Reading a nanobody interface through its substitutions

A lone arginine stands out among the leucines, alanines and other mostly uncharged residues of a helical patch on our target, a DUF3572 domain-containing protein from Erythrobacteraceae. The binder is a nanobody. Every structure and outcome here comes from prediction, and none has been measured.

The target sequence: MGDKYSYEKAFTIPQPPDSRFEDNSLSAQTLALAAIGWLVGDAERAERYMAMTGLDPDALRNGLADDAVLASILEFLTNYEPDLIKAAEALATTPEEIVAAHQELAQ

The starting nanobody: EVQLVESGGGLVQPGGSLTLSCAASGFTVSTTQMAWYRQAPGKKRELVAFISNLMDPSYMDSVKGRFTISRDNAKNSVYLQMNSLRAEDTAVYYCAAINLPGRLASWGQGTLVTVSS

Structure prediction before any mutation:
Amino acid sequence: MGDKYSYEKAFTIPQPPDSRFEDNSLSAQTLALAAIGWLVGDAERAERYMAMTGLDPDALRNGLADDAVLASILEFLTNYEPDLIKAAEALATTPEEIVAAHQELAQ
Amino acid sequence: EVQLVESGGGLVQPGGSLTLSCAASGFTVSTTQMAWYRQAPGKKRELVAFISNLMDPSYMDSVKGRFTISRDNAKNSVYLQMNSLRAEDTAVYYCAAINLPGRLASWGQGTLVTVSS
């Protein structure tokens, strides 16, 4: 009875991909980068973000390694619930995870 | 099944050049946010270059003017052209696909770049 389960496991069970996101800080940075792509994918949303932060496209691009810039992207989402909900859905995550990532980067 | 396979790493002298390649399968590169990250010994992984459909490619400050990210949609691949290499560019370089359905990020196994005399 026992060894048949091991045999099935060897052939059929997909392993989860090896994740490089075991660090909360790296996960928060990557979530913010994913949010950039979603954010700039809509011209009206991008304009609202630029107006809120005073950043132009060059300043955003130049700040991608800066946690303050990444945090501002997540802050934009958390300040307007319709965007937060849409972003969470598009990023395959939850509003709560976006809020937590913002708090991680803002510290 | 999503897969990213990096290649092109190796040993190179300062001032030299390398081209890294990332062959993708299971998704379409041309419609996906793609990035190169690197991790040097004893340091955290850092974003090197980022490409999407909606803005010009982005680079960390230390590689600006030396590195170029690009993609070849016909080969479903992403590239990192690295010129004027320096010792501080020594790292394992990772290709990443960001925000595929159901996943925040997908990573390759990495390719080692060593810049040394």

Residues are numbered sequentially along each chain, not by an antibody scheme. The nanobody meets the target with its three variable loops, CDR1 to CDR3, and part of its framework. Each substitution is in the nanobody, and each mutant is compared with the parent, the best design so far.

What happens when I98F puts an aromatic ring in CDR3? The mutant ranks better and becomes the parent. Isoleucine touches only target A34, whereas phenylalanine also covers T30 and L33. The pose shifts, and binder Q33 and N99 gain hydrogen bonds to the target backbone at G37 and A34, respectively. Both wider packing and the new seating may contribute.

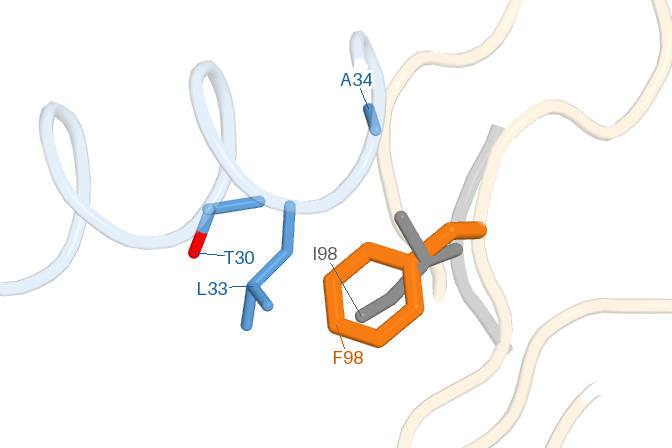
I98F beside target T30, L33 and A34, with the old binder laid onto the new pose, the old side chain gray, the new one orange and target residues blue. In every panel, a dashed line is a polar contact in that particular model; the text follows the consensus of the predictions, so the two can differ.

How does L104Y, farther along CDR3, fare? It is expected to enhance affinity greatly, and is carried forward. Tyrosine keeps leucine's contacts with target T30, L31 and A34, reaches L91, and hydrogen-bonds to E97. Engaging this additional stretch of the target is a plausible source of the gain.

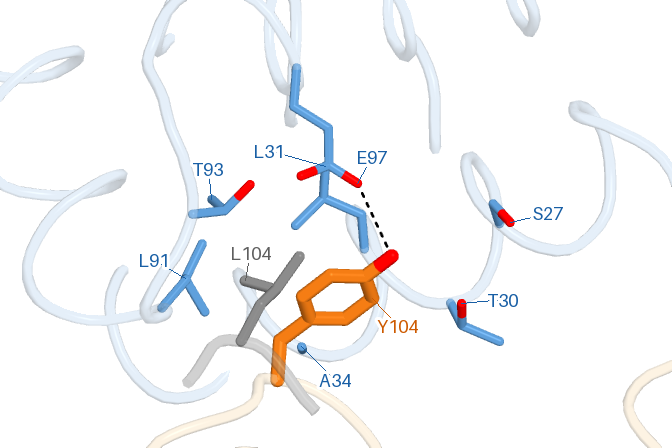
L104Y among target T30, L31, A34, L91 and E97.

What if P57V in CDR2 is combined with F98I? The pair ranks far worse, so the parent stays. In the parent, the backbone of P57 hydrogen-bonds to target R61, and F98 lies against target T30, L33 and A34. The mutant cannot be placed reliably on the target, and this result alone cannot divide the blame.

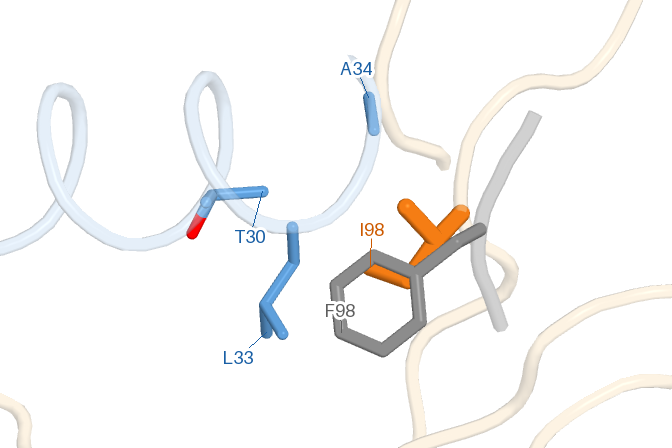
The F98I substitution of this pair, with target T30, L33 and A34.

And F98I on its own? It ranks about the same, and the parent keeps F98. In a shifted pose, isoleucine now reaches the same target residues as the ring. This points to P57V, alone or in combination, as the trouble in the previous mutant, perhaps because proline's rigid backbone holds CDR2 in shape.

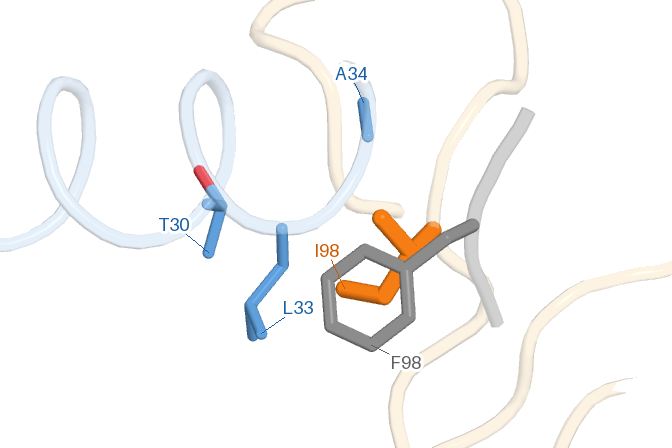
F98I alone, with target T30, L33 and A34.

What comes of N99Q, which lengthens a CDR3 amide by one carbon? A large reduction in affinity is expected, and N99 stays. Asparagine rests against target A34 and hydrogen-bonds to its backbone, while glutamine leaves A34 and touches L91 instead. The chemical group is unchanged, so its placement seems to be what matters.

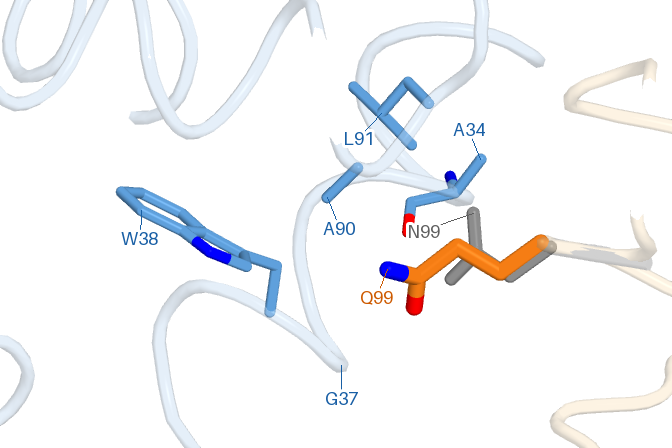
N99Q near target A34, G37, W38 and L91.

How does an acid do there, in N99E? This mutant also ranks far worse and is dropped. Glutamate loses the hold on target A34 and finds no stable partner. A carboxylate is costly to remove from water, which may keep it off this largely nonpolar surface.

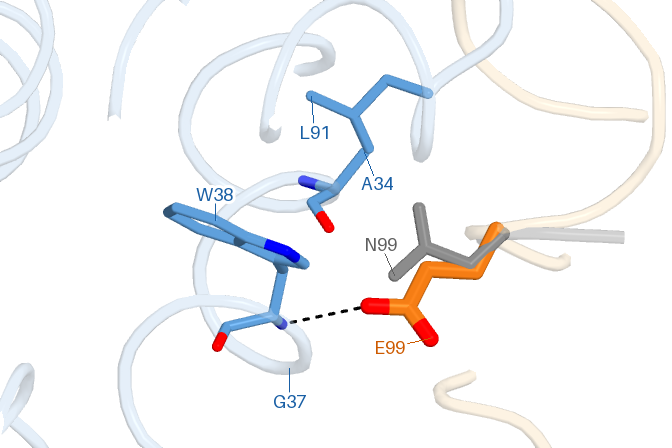
N99E near target A34, G37, W38 and L91.

Does shortening a CDR2 side chain with L54V matter? It ranks better, giving a new parent. Valine touches target G37 and V40 just as leucine does, so its own contacts do not explain the gain. Elsewhere, binder Q33 adds a hydrogen bond to the backbone of target A34, and binder F50 and M55 reach target I36. The shorter side chain may let its neighbours settle closer to the helix.

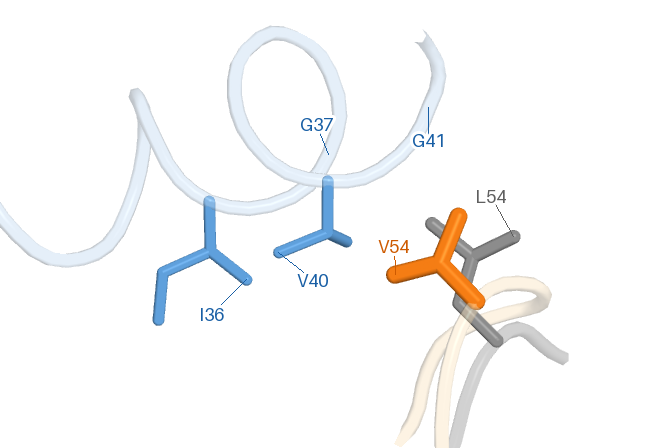
L54V with target I36, G37, V40 and G41.

What does the long, positive side chain of N99R do? Predicted affinity is essentially unchanged, and the parent retains N99. The pose shifts and the backbone hydrogen bond goes, but arginine still lies against target A34 and extends to W38 and L91, while binder F50 and M55 lose some packing. Staying in touch with A34 may be what separates arginine from glutamine and glutamate.

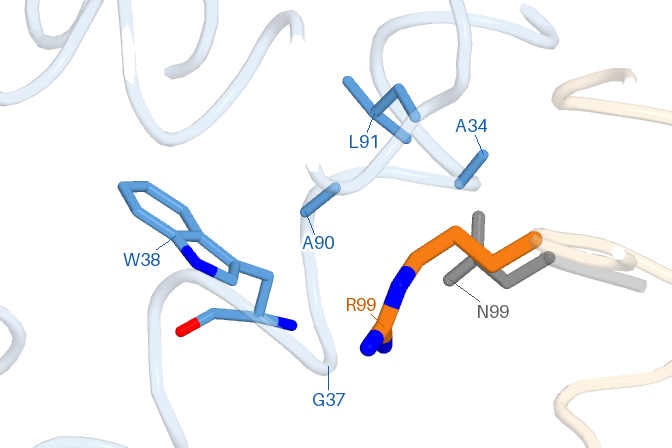
N99R near target A34, W38, A90 and L91.

Where does Y104L, a return to leucine, leave the design? It ranks worse and is not kept. Leucine sits against target T30, L31 and A34 but has no hydroxyl to bond with E97. As the pose moves, binder V54 also comes off target G37. Either loss could account for the decline.

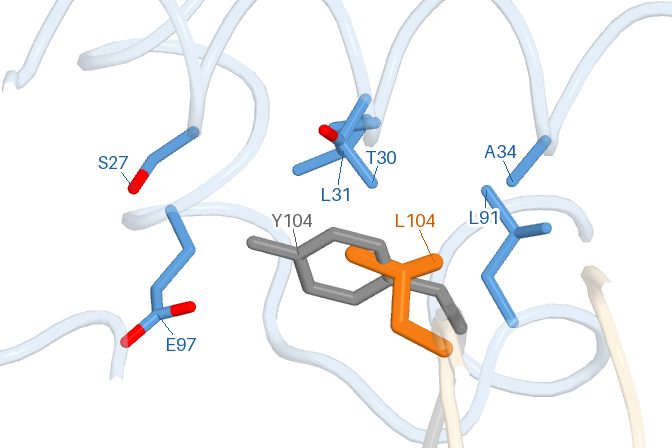
Y104L among target T30, L31, A34 and E97.

What about isoleucine at both CDR3 positions, F98I with Y104I? Together they are expected to enhance affinity, and the double mutant becomes the parent. In a shifted pose, I104 gives up the bond to target E97 but adds A34 and L91 to its contacts with T30 and L31. I98 keeps target L33 and A34 and lets go of T30, which binder A105 now touches. Binder N99 loses its backbone bond. Good nonpolar fit can apparently make up for these hydrogen bonds. F98I was neutral in an earlier parent, which hints at a role for I104, but Y104I is not tested alone.

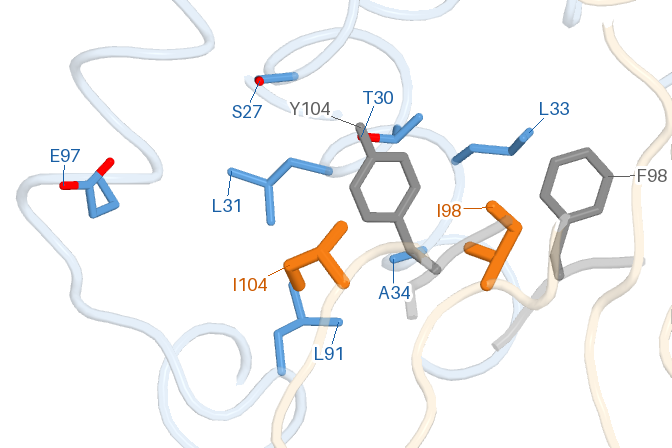
F98I and Y104I with target T30, L31, L33, A34, L91 and E97.

How does the design respond to F50L, which removes a ring from CDR2? It ranks far worse, and F50 remains. Phenylalanine spans target L33 and L64, whereas leucine reaches only L33. The nanobody shifts, and its Q33 trades backbone bonds at target A34 and G37 for bonding at L33. The ring probably steadies the pose by bridging a target helix and loop.

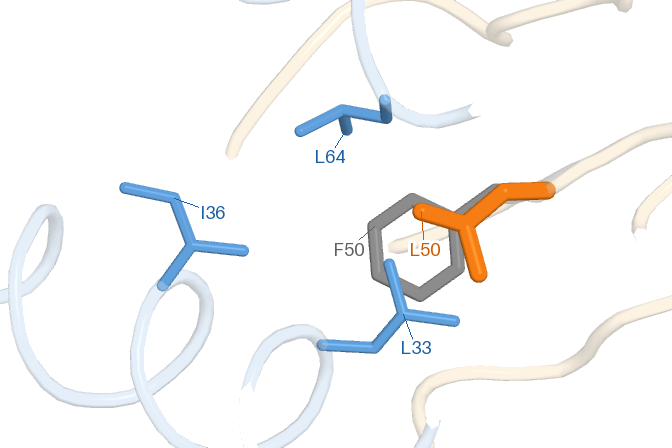
F50L with target L33, I36 and L64.

What follows when Q33L makes a CDR1 side chain nonpolar? Affinity is expected to fall sharply, so the substitution is left behind. Glutamine hydrogen-bonds to the backbone of target A34 and G37, small residues that leave the main chain accessible. A leucine side chain cannot do that, which may be why no dependable binding arrangement emerges.

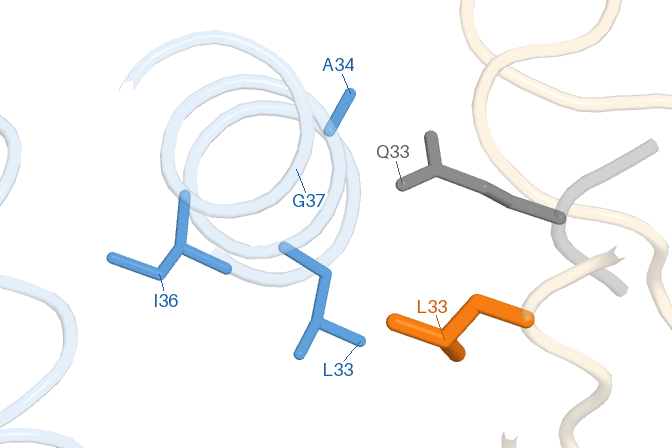
Binder Q33L opposite target L33, A34, I36 and G37.

What is the effect of adding bulk to CDR3 with G102Y? The ranking hardly moves, and the parent is unchanged. Glycine only grazes target A92, and tyrosine does no more. This position seems to lie at the rim, where a large side chain finds little to grip or collide with.

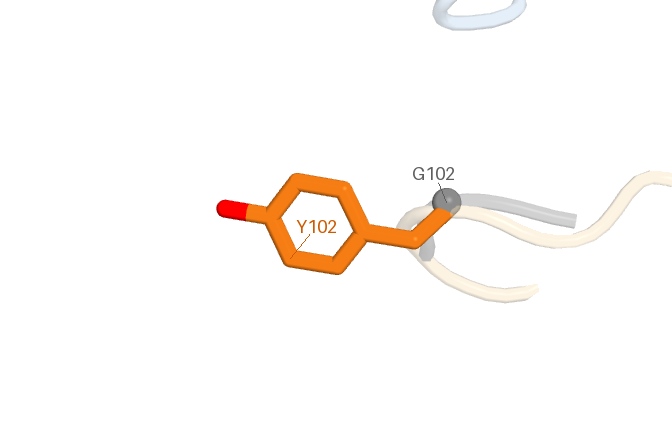
G102Y, with no target residue close enough to be drawn.

How does a negative charge in CDR2, from S58D, turn out? The mutant ranks far worse and is set aside. Serine nestles against target R61 and L64 and bonds to the R61 backbone. Aspartate might seem a natural partner for that arginine, yet it instead touches target N62 and bonds to the backbone of L64 and A65. The pose shifts, and binder Q33 again slips from target A34 and G37 to L33. The new bonds appear to come at the expense of the overall fit.

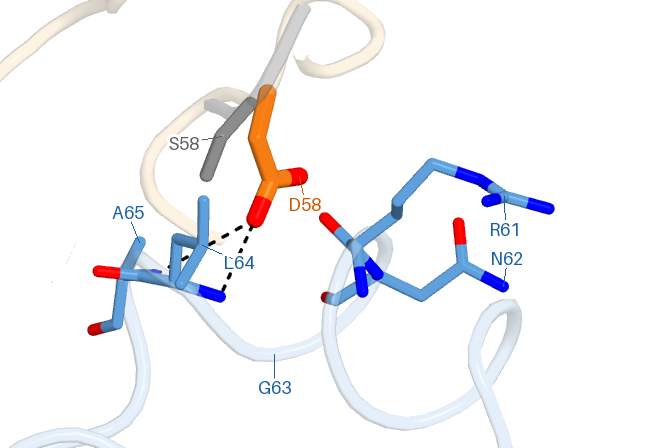
S58D with target R61, N62, L64 and A65, the old binder laid onto the new pose.

What does V54L do in the present parent? It is expected to reduce affinity greatly, so valine stays. Leucine still touches target G37 and V40, but the pose moves, binder M55 loses target I36, and binder Q33 makes the same slip to target L33. This fits the idea that extra length here disturbs how neighbouring residues meet the helix.

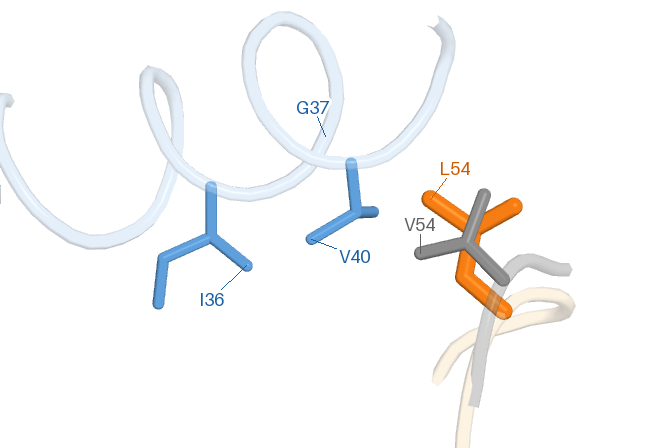
V54L with target I36, G37 and V40.

How do D56Y and S58L fare together in CDR2? They rank far worse, and neither is kept. The parent's D56 and S58 both lie against target R61, with serine also bonding to its backbone, while the mutant has no trustworthy pose. Larger side chains may crowd this spot, and leucine lacks serine's hydroxyl, but the two effects cannot be separated.

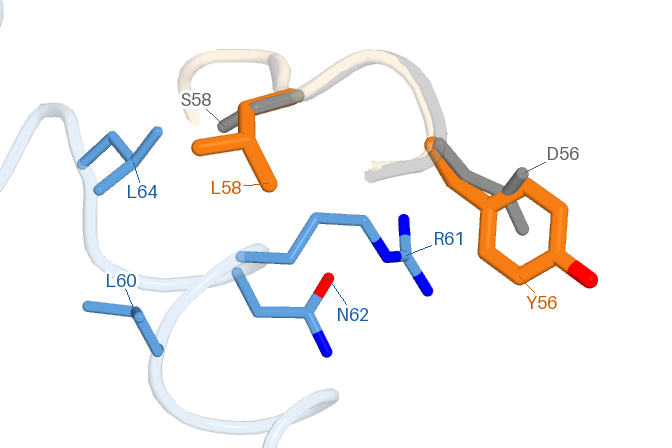
D56Y and S58L with target L60, R61, N62 and L64, the mutant laid onto the parent's pose.

And M55V with P57D, in the same loop? A steep reduction in affinity is predicted, and the parent stands. M55 stretches across target I36, V40 and R61, and the P57 backbone bonds to R61. With both replaced, the nanobody's placement becomes uncertain. The cause could be valine's shorter reach, the loss of proline's rigidity, the added charge, or a mixture.

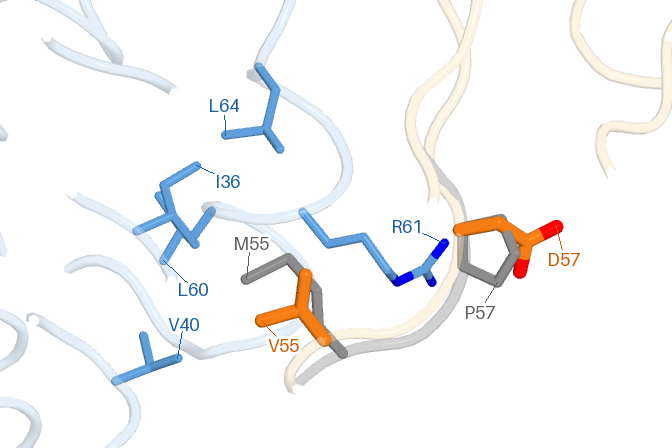
M55V and P57D with target I36, V40, R61 and L64, the mutant laid onto the parent's pose.

The best design overall is the parent produced by F98I with Y104I. It ranks far better than the start, has a confidently predicted interface, and differs from the start only by L54V and L104I.

Its sequence: EVQLVESGGGLVQPGGSLTLSCAASGFTVSTTQMAWYRQAPGKKRELVAFISNVMDPSYMDSVKGRFTISRDNAKNSVYLQMNSLRAEDTAVYYCAAINLPGRIASWGQGTLVTVSS

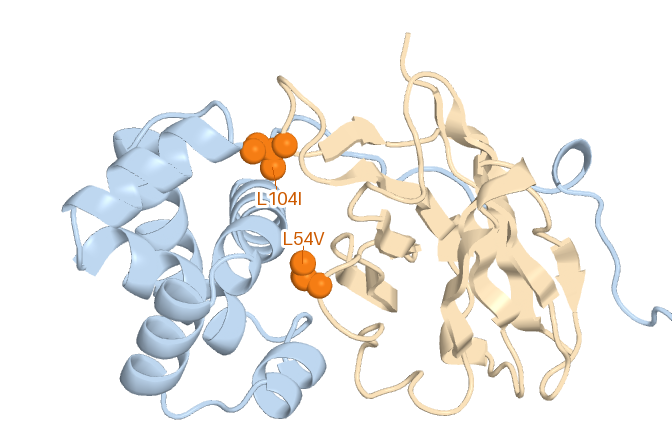
The whole final complex, with the target pale blue, the binder pale orange and the changed side chains, V54 and I104, as orange spheres.

What, then, does this target want? The predictions favor nonpolar cover along its helix from T30 to V40, around a glutamine at binder position 33 that bonds to the backbone of target A34 and G37. In CDR2 they favor an aromatic F50 bridging target L33 and L64, a compact valine at 54, and a small, hydrogen-bonding serine at 58. Binder M55, D56 and P57 around target R61 look worth keeping, though they are changed only in pairs.

In CDR3, the predictions accept isoleucine or phenylalanine at 98 and favor a residue at 99 that stays on target A34, as asparagine and arginine do. At 104 they prefer tyrosine to leucine, and isoleucine paired with I98 ranks best, while bulk at 102 makes little difference. They argue against leucine at binder positions 33, 50 and 54, glutamine or glutamate at 99, and aspartate at 58. More broadly, they favor keeping the whole nanobody well seated over gaining a local contact that pulls Q33 out of place.